Engineer: A proline stands out in this site, on a loop just ahead of a short strand. The target is a cyclin domain-containing protein from Lichtheimiaceae, and the binder is an 80-residue minibinder.

Target sequence: MGTLQFRQSNLDALLTYAVSNVDSIIQCSPPKKHYQHMLLPSLQSFITTMYSRCHLTPTVLIIALIYLDRLKCKLPSQARGEFDTHYKLFLAAILLASKYIEDHNRLTKSICRAVAPLYGPRELAEMERSFLAIVSVSQIK

Starting binder: MLSEEELRAKLAKLGIKSNGNSKKFRLRREIRNKEEFIQFLKTFLANSDDEDNEEEKELIRRIIRKYEEELEEKKEELKQ

The two are predicted to dock like this:
């Protein structure tokens, strides 16, 4: 049992926490049967794939969780989301976290490429702007 | 700072709708969430090995401290 197995187990715990954290933010409606133009993987698959494909780091993910916590503080008591709100919240959070951590948009570009079949650049920009407006109070530092 | 209408509009862009807003409910939810996140981060650090990035570990320690301060503030607010 080497150090690498321990780090991988710690990473697995972080990803599991992130999936559970995002899933618990808000109760979302199921997709309407007349809106079959969007195919979504499970939230777990989406988050783990984004982490791997975009080369996110534990720090980026933890910062994203902070942004998600800030948004949770602003939610009304009986808020409901749409079928893809969990995905939009996660995407907006990692976009903001990537910009907080990195100088020059490498992660932003990777995220945009990774979700292109599901969301276009204008949709991602709107998600990010809306999320930022909700949580823009105090930064982490 | 967002007005109530501006906040609702931004939430709607994310697909979020609501018909209620209890401050005491939100404060209790916030306290629970901060307690859970703090505990997770402490466990995450405890399971980190010595070879992990010390700069990232120090960032996480600062986040824990900041959250602990915010938690105490929110607990005091709830007592009112």
């Amino acid at each position: 049992m080497g150090t690498l197995q321990f780090r991988q187990s710690n990473l697995d715990a972080l990803l599991t926490y992130a999936v559970s954290n995002v899933d618990s933010i808000i109760q979302c409606s199921p997709p309407k049967k007349h809106y079959q133009h969007m195919l979504l993987p499970s939230l777990q698959s989406f988050i783990t794939t984004m982490y791997s494909r975009c080369h996110l780091t534990p720090t980026v993910l933890i910062i994203a969780l902070i942004y998600l916590d800030r948004l949770k503080c602003k939610l009304p008591s009986q808020a409901r989301g749409e079928f893809d709100t969990h995905y939009k919240l996660f995407l907006a959070a990692i976009l903001l976290a990537s910009k907080y951590i990195e100088d020059h948009n490498r992660l932003t570009k990777s995220i945009c490429r990774a979700v292109a079949p599901l969301y276009g650049p204008r949709e991602l920009a709107e998600m990010e702007r809306s999320f930022l407006a909700i949580v823009s109070v105090s930064q982490i530092k | 700072m967002l007005s109530e209408e501006e906040l609702r509009a931004k939430l709607a862009k994310l697909g979020i709708k609501s018909n209620g807003n209890s401050k005491k409910f939100r404060l209790r939810r916030e306290i629970r969430n901060k307690e859970e996140f703090i505990q997770f981060l402490k466990t995450f650090l405890a399971n980190s090995d010595d070879e992990d990035n010390e700069e990232e570990k120090e960032l996480i320690r600062r986040i824990i401290r900041k959250y602990e301060e915010e938690l105490e503030e929110k607990k005091e607010e709830l007592k009112q």

How do the two meet?

Analyst: Every structure and binding outcome here comes from computation, not from experiment. The binder's first helix lays L7, L11 and L14 against a target patch that includes M127, F131 and I134. Binder G15 and K17 pair backbone to backbone with target E82 and R80, leading toward that proline, P76. From the second helix, binder R29 hydrogen-bonds to the target backbone, while F37, F40 and F44 cover target residues including L14, Y17, I62 and I66. The third helix adds packing on target I62 and I66.

Engineer: Call the best design so far the parent. The first step is G20→E, at a binder loop glycine whose backbone hydrogen-bonds to that of target S77. What happens?

Analyst: Predicted affinity decreases, so the parent stays. E20 finds no lasting contact, and binder R29 loses its bond to the backbone of target K72. Glycine probably allows a loop shape that glutamate adopts less easily.

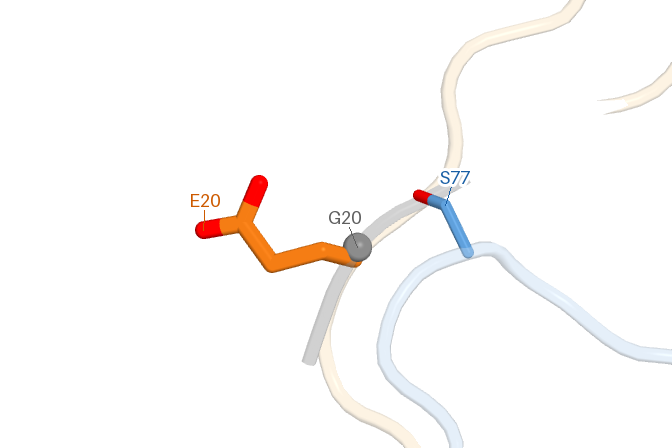
G20→E near target S77, with the old side chain in gray, the new one in orange and target residues in blue. Here and below, any dashes link polar atoms that lie close in one sampled model; only those that persist from model to model count as bonds in the text.

Engineer: What about R62→H, in the third helix, where the arginine only grazes target K141?

Analyst: Predicted affinity is about the same, and the mutation is not kept. The histidine rests against target K141, but that contact seems to add little.

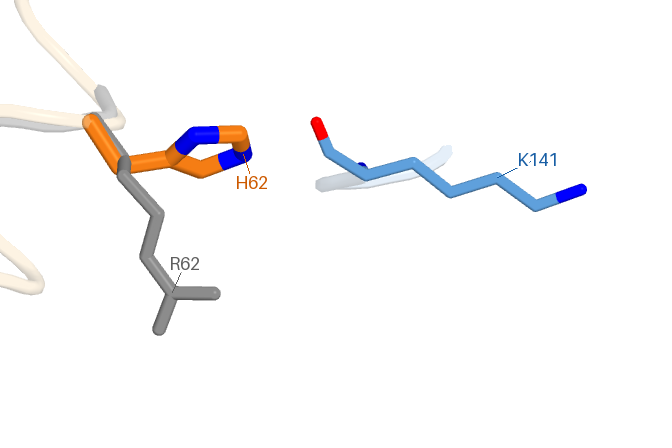
R62→H beside target K141.

Engineer: Binder F40 lies against target A13, L14 and Y17. How does F40→L fare?

Analyst: By the model, the design is far less likely to bind, and F40 stays. No reliable pose emerges, so there are no new contacts to describe. Leucine is still hydrophobic, which suggests that this patch needs the size or flat face of the ring.

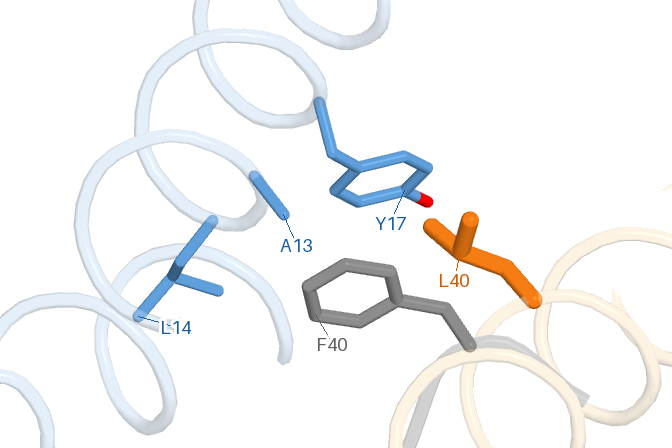
F40→L with target A13, L14 and Y17.

Engineer: S18→A changes a serine in the binder's strand that sits against target P76. What follows?

Analyst: Predicted affinity increases, and this design becomes the parent. A18 still meets the proline, and binder R29 gains a hydrogen bond to that proline's backbone. Farther off, binder F44 and S48 pick up target F6, while binder K13 leaves target S130. A methyl group plausibly suits the nonpolar proline ring better than a hydroxyl does.

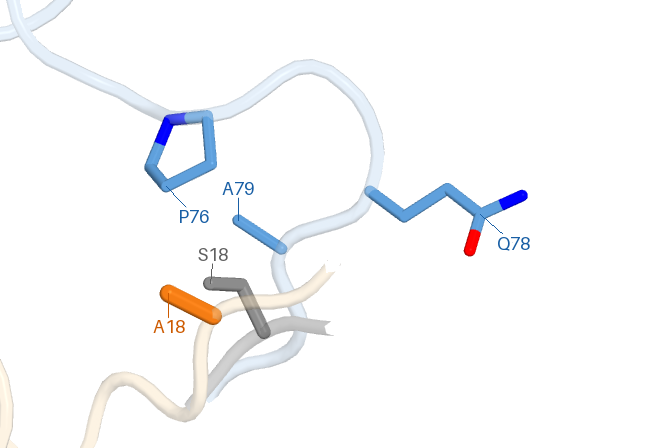
S18→A with target P76, Q78 and A79.

Engineer: In this parent, binder G20 only brushes target P76 and S77. What does G20→E do here?

Analyst: It brings a large decrease in predicted affinity and is discarded. E20 again has no stable partner, and two hydrogen bonds to the target backbone disappear: binder N19 to Q78, and binder R29 to P76. The glycine seems to matter mainly by letting its neighbors settle into place.

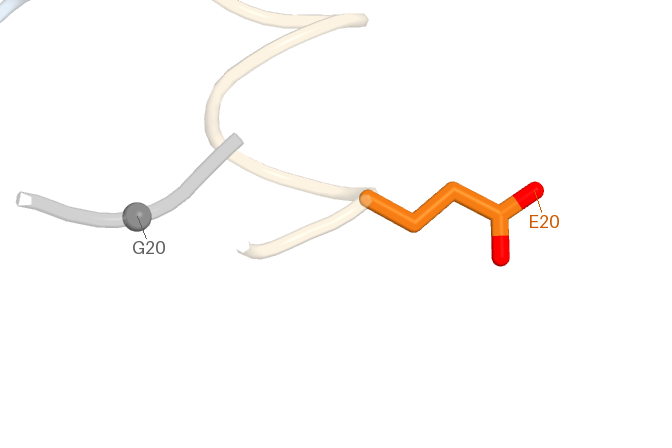
G20→E, with the old binder laid onto the new pose and no target residue near enough to draw.

Engineer: And N47→G, where the second-helix asparagine makes faint contact with target N10?

Analyst: The design is about as likely to bind as the parent, by the model, so N47 remains. Glycine touches target N10 just as lightly, suggesting that the amide contributes little.

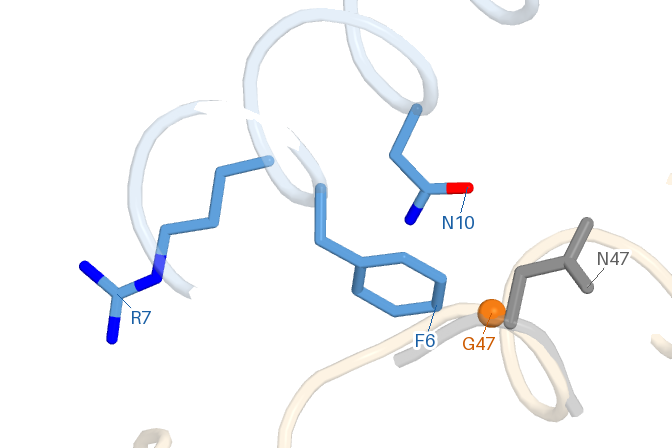
N47→G with target F6, R7 and N10.

Engineer: Binder R26, also in the second helix, leans on target P76. What comes of R26→Q?

Analyst: Predicted affinity decreases sharply, and the arginine stays. Glutamine keeps the proline contact and adds a hydrogen bond to the backbone of target L75, while binder K13 regains target S130. However, binder N19 and R29 lose their bonds to target Q78 and P76. The new bond may come at the cost of a poorer fit along this stretch.

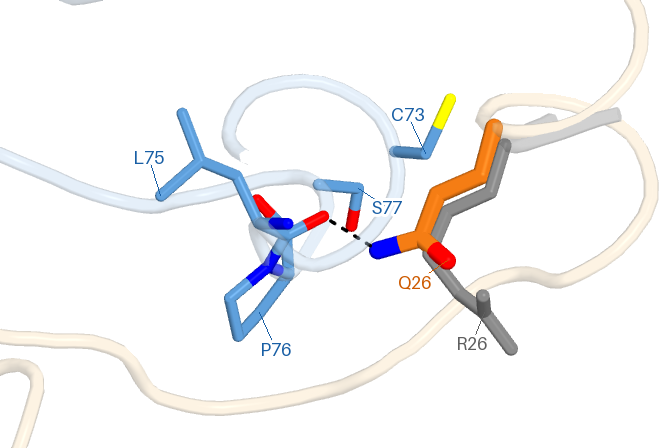
R26→Q with target C73, L75, P76 and S77.

Engineer: Binder R29 contacts target L75 and hydrogen-bonds to the backbone of K72, L75 and P76. How about R29→M?

Analyst: The model makes that design much less likely to bind, so it is dropped. Methionine holds no steady contact. Binder A18 and N21 find new contacts nearby, but binder N19, R26 and Y67 each lose one. The likely cause is that arginine can donate hydrogen bonds to several backbone carbonyls at once, which methionine's side chain cannot do at all.

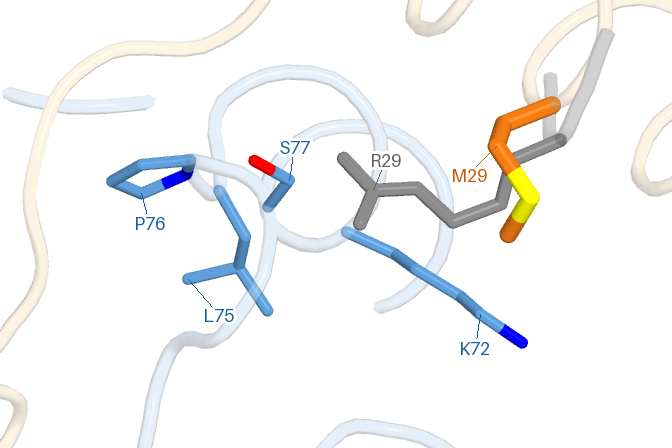
R29→M with target K72, L75, P76 and S77.

Engineer: N53→T alters a binder loop residue with no regular partner on the target. What is the result?

Analyst: Predicted affinity holds level, and the parent is unchanged. Threonine has no partner either. Binder F44 and E56 lose hydrogen bonds to target N10 and T59, and binder S48 leaves target F6, so those contacts appear to carry little weight.

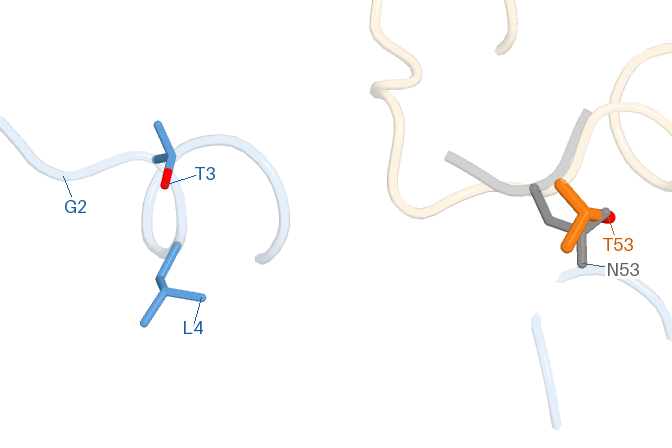
N53→T with target G2, L4 and T3.

Engineer: K17→E reverses a charge in the binder's strand, where the backbone pairs with target R80. What does the model say?

Analyst: Binding is about as likely as before, by the model, and K17 is retained. Glutamate keeps the same pairing, which plausibly explains the tolerance, since that bond uses no side chain. Elsewhere, binder K13 gains target S130, and binder F44 and S48 lose target F6.

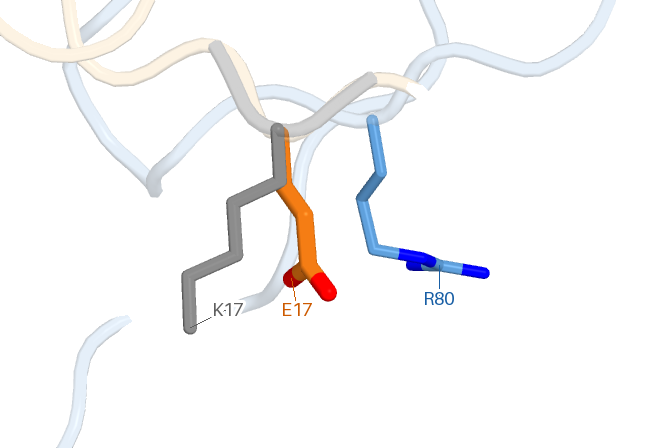
K17→E beside target R80.

Engineer: Binder F44 touches target F6, N10, L14 and I62, and its backbone hydrogen-bonds to N10. What about F44→Y?

Analyst: The design is more likely to bind, by the model, so the parent now carries S18→A/F44→Y. Tyrosine keeps the bond and the packing on target N10 and L14, but not on F6 or I62. Binder L41 also leaves target I62, and binder S48 leaves target F6. These contacts do not explain the gain.

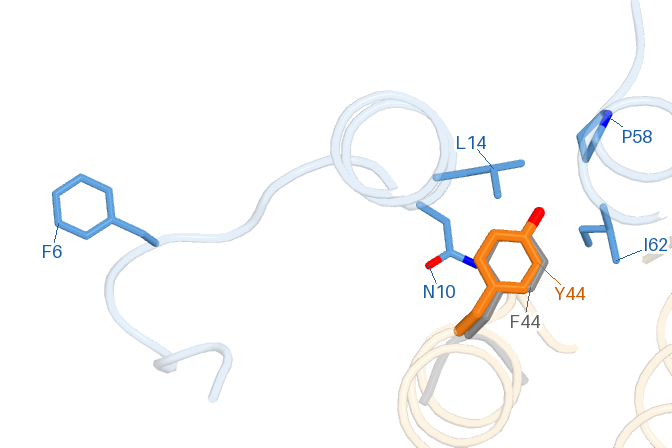
F44→Y with target F6, N10, L14, P58 and I62.

Engineer: In the first helix, binder L11 rests on target I134. How does L11→N turn out?

Analyst: There is a decrease in predicted affinity, and leucine stays. Asparagine hardly reaches target I134, binder I16 comes off target T85, and binder N19 loses its pairing with target Q78. A polar amide is probably a poor match for isoleucine's hydrocarbon surface.

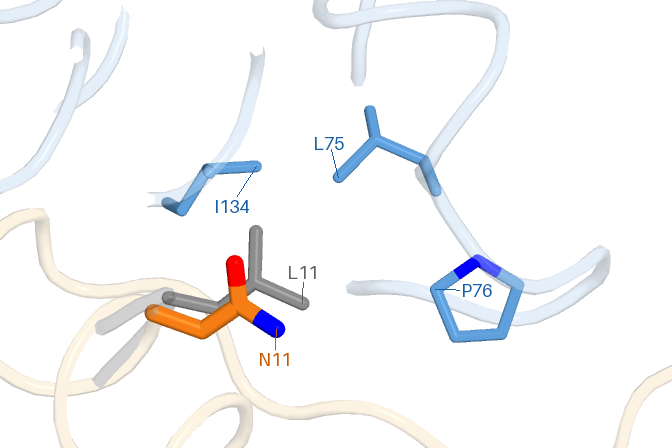
L11→N with target L75, P76 and I134.

Engineer: Binder L7 sits on that same I134. What happens with L7→V?

Analyst: Predicted affinity hardly moves, so the parent stands. Valine gives up target I134 and just skims K74. Binder L14 gains target S130, while binder K13 loses its packing on target E126. Position 7 seems to lie at the forgiving edge of this patch.

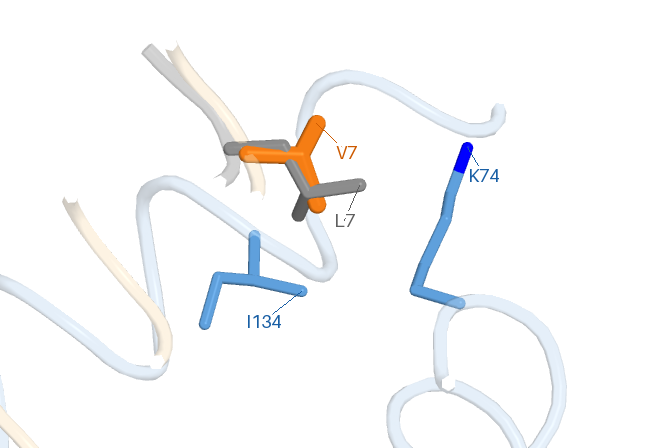
L7→V with target K74 and I134.

Engineer: E58→A replaces a third-helix glutamate that has no persistent target contact. What is the effect?

Analyst: Predicted affinity is essentially unchanged, and the mutation is left behind. Alanine also stays clear of the target. Binder L11 and D49 gain contacts with target P76 and F6, with no evident benefit.

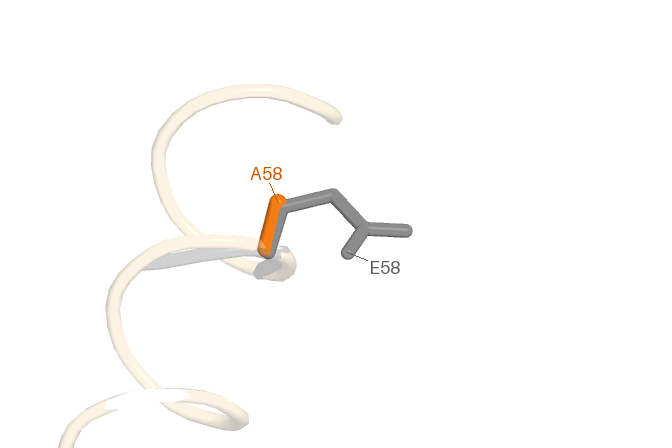
E58→A, with no target residue near enough to draw.

Engineer: What does F40→N do, at the binder ring that covers target A13, L14 and Y17?

Analyst: Predicted affinity decreases greatly, and the parent keeps F40. Asparagine retains only target Y17. Binder L41 gains target I62, and binder Y44 and E56 gain target P58, but binder N19 loses target Q78. Since both a nonpolar and a polar replacement fare so poorly, the common cause is probably the missing aromatic bulk.

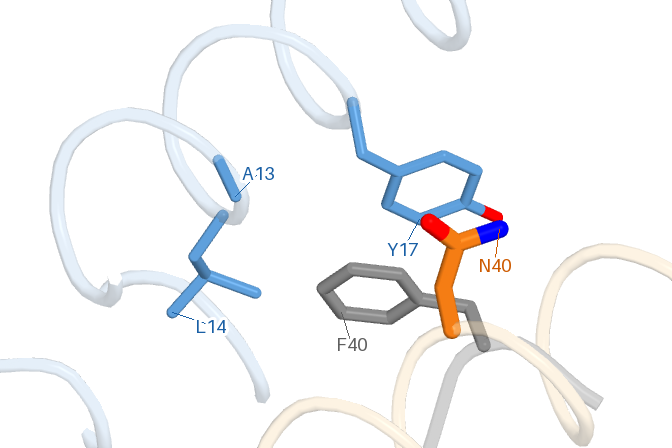
F40→N with target A13, L14 and Y17.

Engineer: N47→G comes up on the parent that carries Y44, with the asparagine still just reaching target N10. How does it compare?

Analyst: The model finds it neither more nor less likely to bind, and it is not adopted. Glycine keeps the faint contact, so this side chain looks dispensable in both backgrounds.

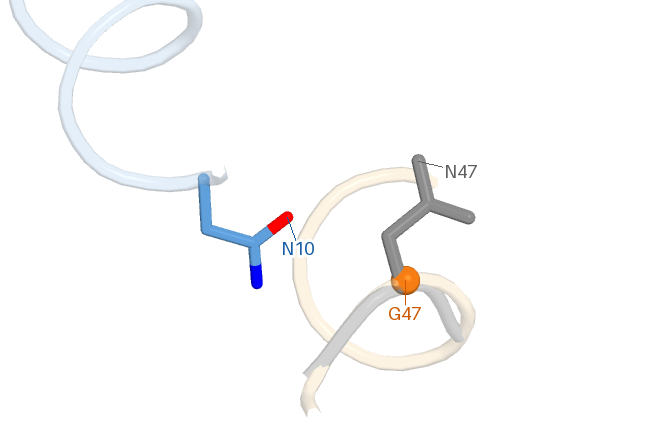
N47→G beside target N10.

Engineer: And R62→M, at the binder arginine that grazes target K141?

Analyst: Predicted affinity stays about where it is, as does the parent. Methionine has no consistent target contact. Arginine, histidine and methionine all fare alike, which suggests that reaching target K141 matters little.

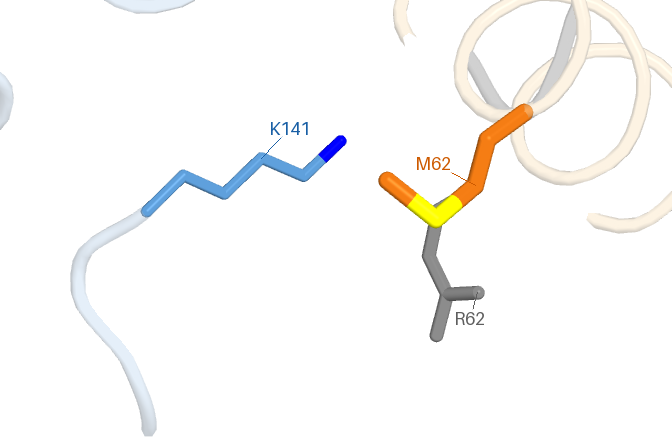
R62→M beside target K141.

Engineer: Binder G15, in the loop before the strand, uses its backbone to bond with target T85 and the backbone of E82. What about G15→W?

Analyst: Binding becomes far less likely, by the model, and glycine is kept. Tryptophan makes no lasting contact, and the pose shifts. Binder L7 and K10 come off target I134, and K10 also leaves target A133. The turn probably lacks the room or the backbone geometry for so large a residue.

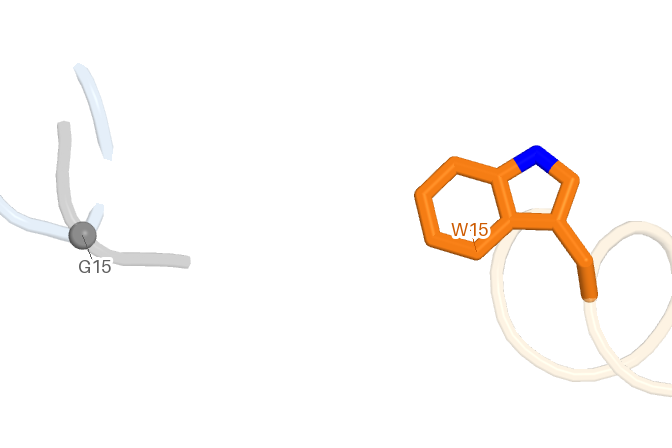
G15→W, with the old binder laid onto the new pose and no target residue near enough to draw.

Engineer: E70→D shortens a third-helix glutamate that lightly touches target R70. What does this step give?

Analyst: It gives no real change in predicted affinity, so E70 remains. Aspartate keeps the charge but loses the touch, which was presumably too slight to matter.

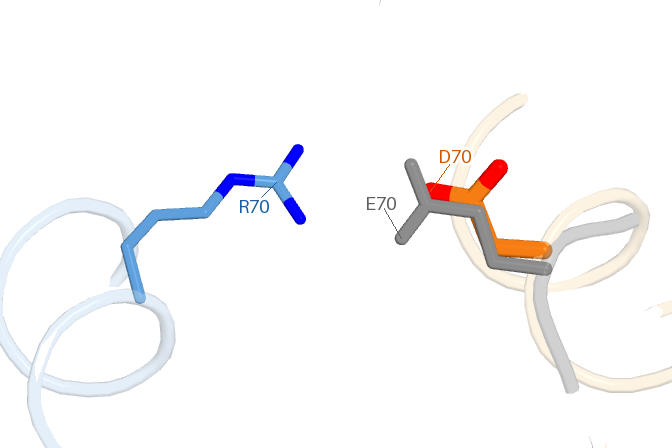
E70→D beside target R70.

Engineer: Which design is the best overall?

Analyst: It is S18→A/F44→Y. Its predicted affinity shows a large increase over the start, and its interface is modelled with confidence.

Final binder: MLSEEELRAKLAKLGIKANGNSKKFRLRREIRNKEEFIQFLKTYLANSDDEDNEEEKELIRRIIRKYEEELEEKKEELKQ

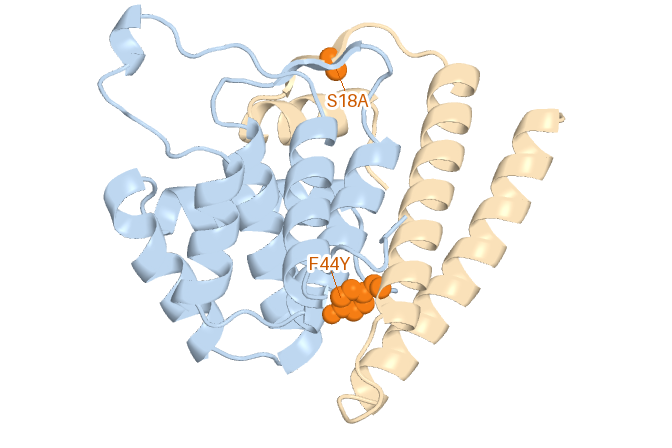
The whole final complex, with the target in pale blue, the binder in pale orange and the side chains of S18→A/F44→Y as orange spheres.

Engineer: So what does this target want from a binder?

Analyst: The predictions favor a close fit along the target's loop and strand around P76, held largely by hydrogen bonds to the target backbone. On the binder, that means arginine at 29 to reach the carbonyls, arginine over glutamine at 26, and a small nonpolar alanine at 18 against the proline. Glycine is favored at 15 and 20, though each is compared with just one alternative. The pairing of binder N19 with target Q78 vanishes in several designs with lower predicted affinity, so it looks worth preserving, although no step isolates it.

On the target's helices, the predictions favor nonpolar and aromatic cover: binder F40 over target A13, L14 and Y17, binder L11 on target I134, and tyrosine over phenylalanine at binder 44, beside target N10 and L14. Binder positions 7, 17, 47, 53, 58, 62 and 70 tolerate the mutations tried without gaining from them. By the model, the changes to avoid are shrinking F40, making L11 polar, removing the hydrogen-bond donors of R29, and putting bulk or charge on the two loop glycines.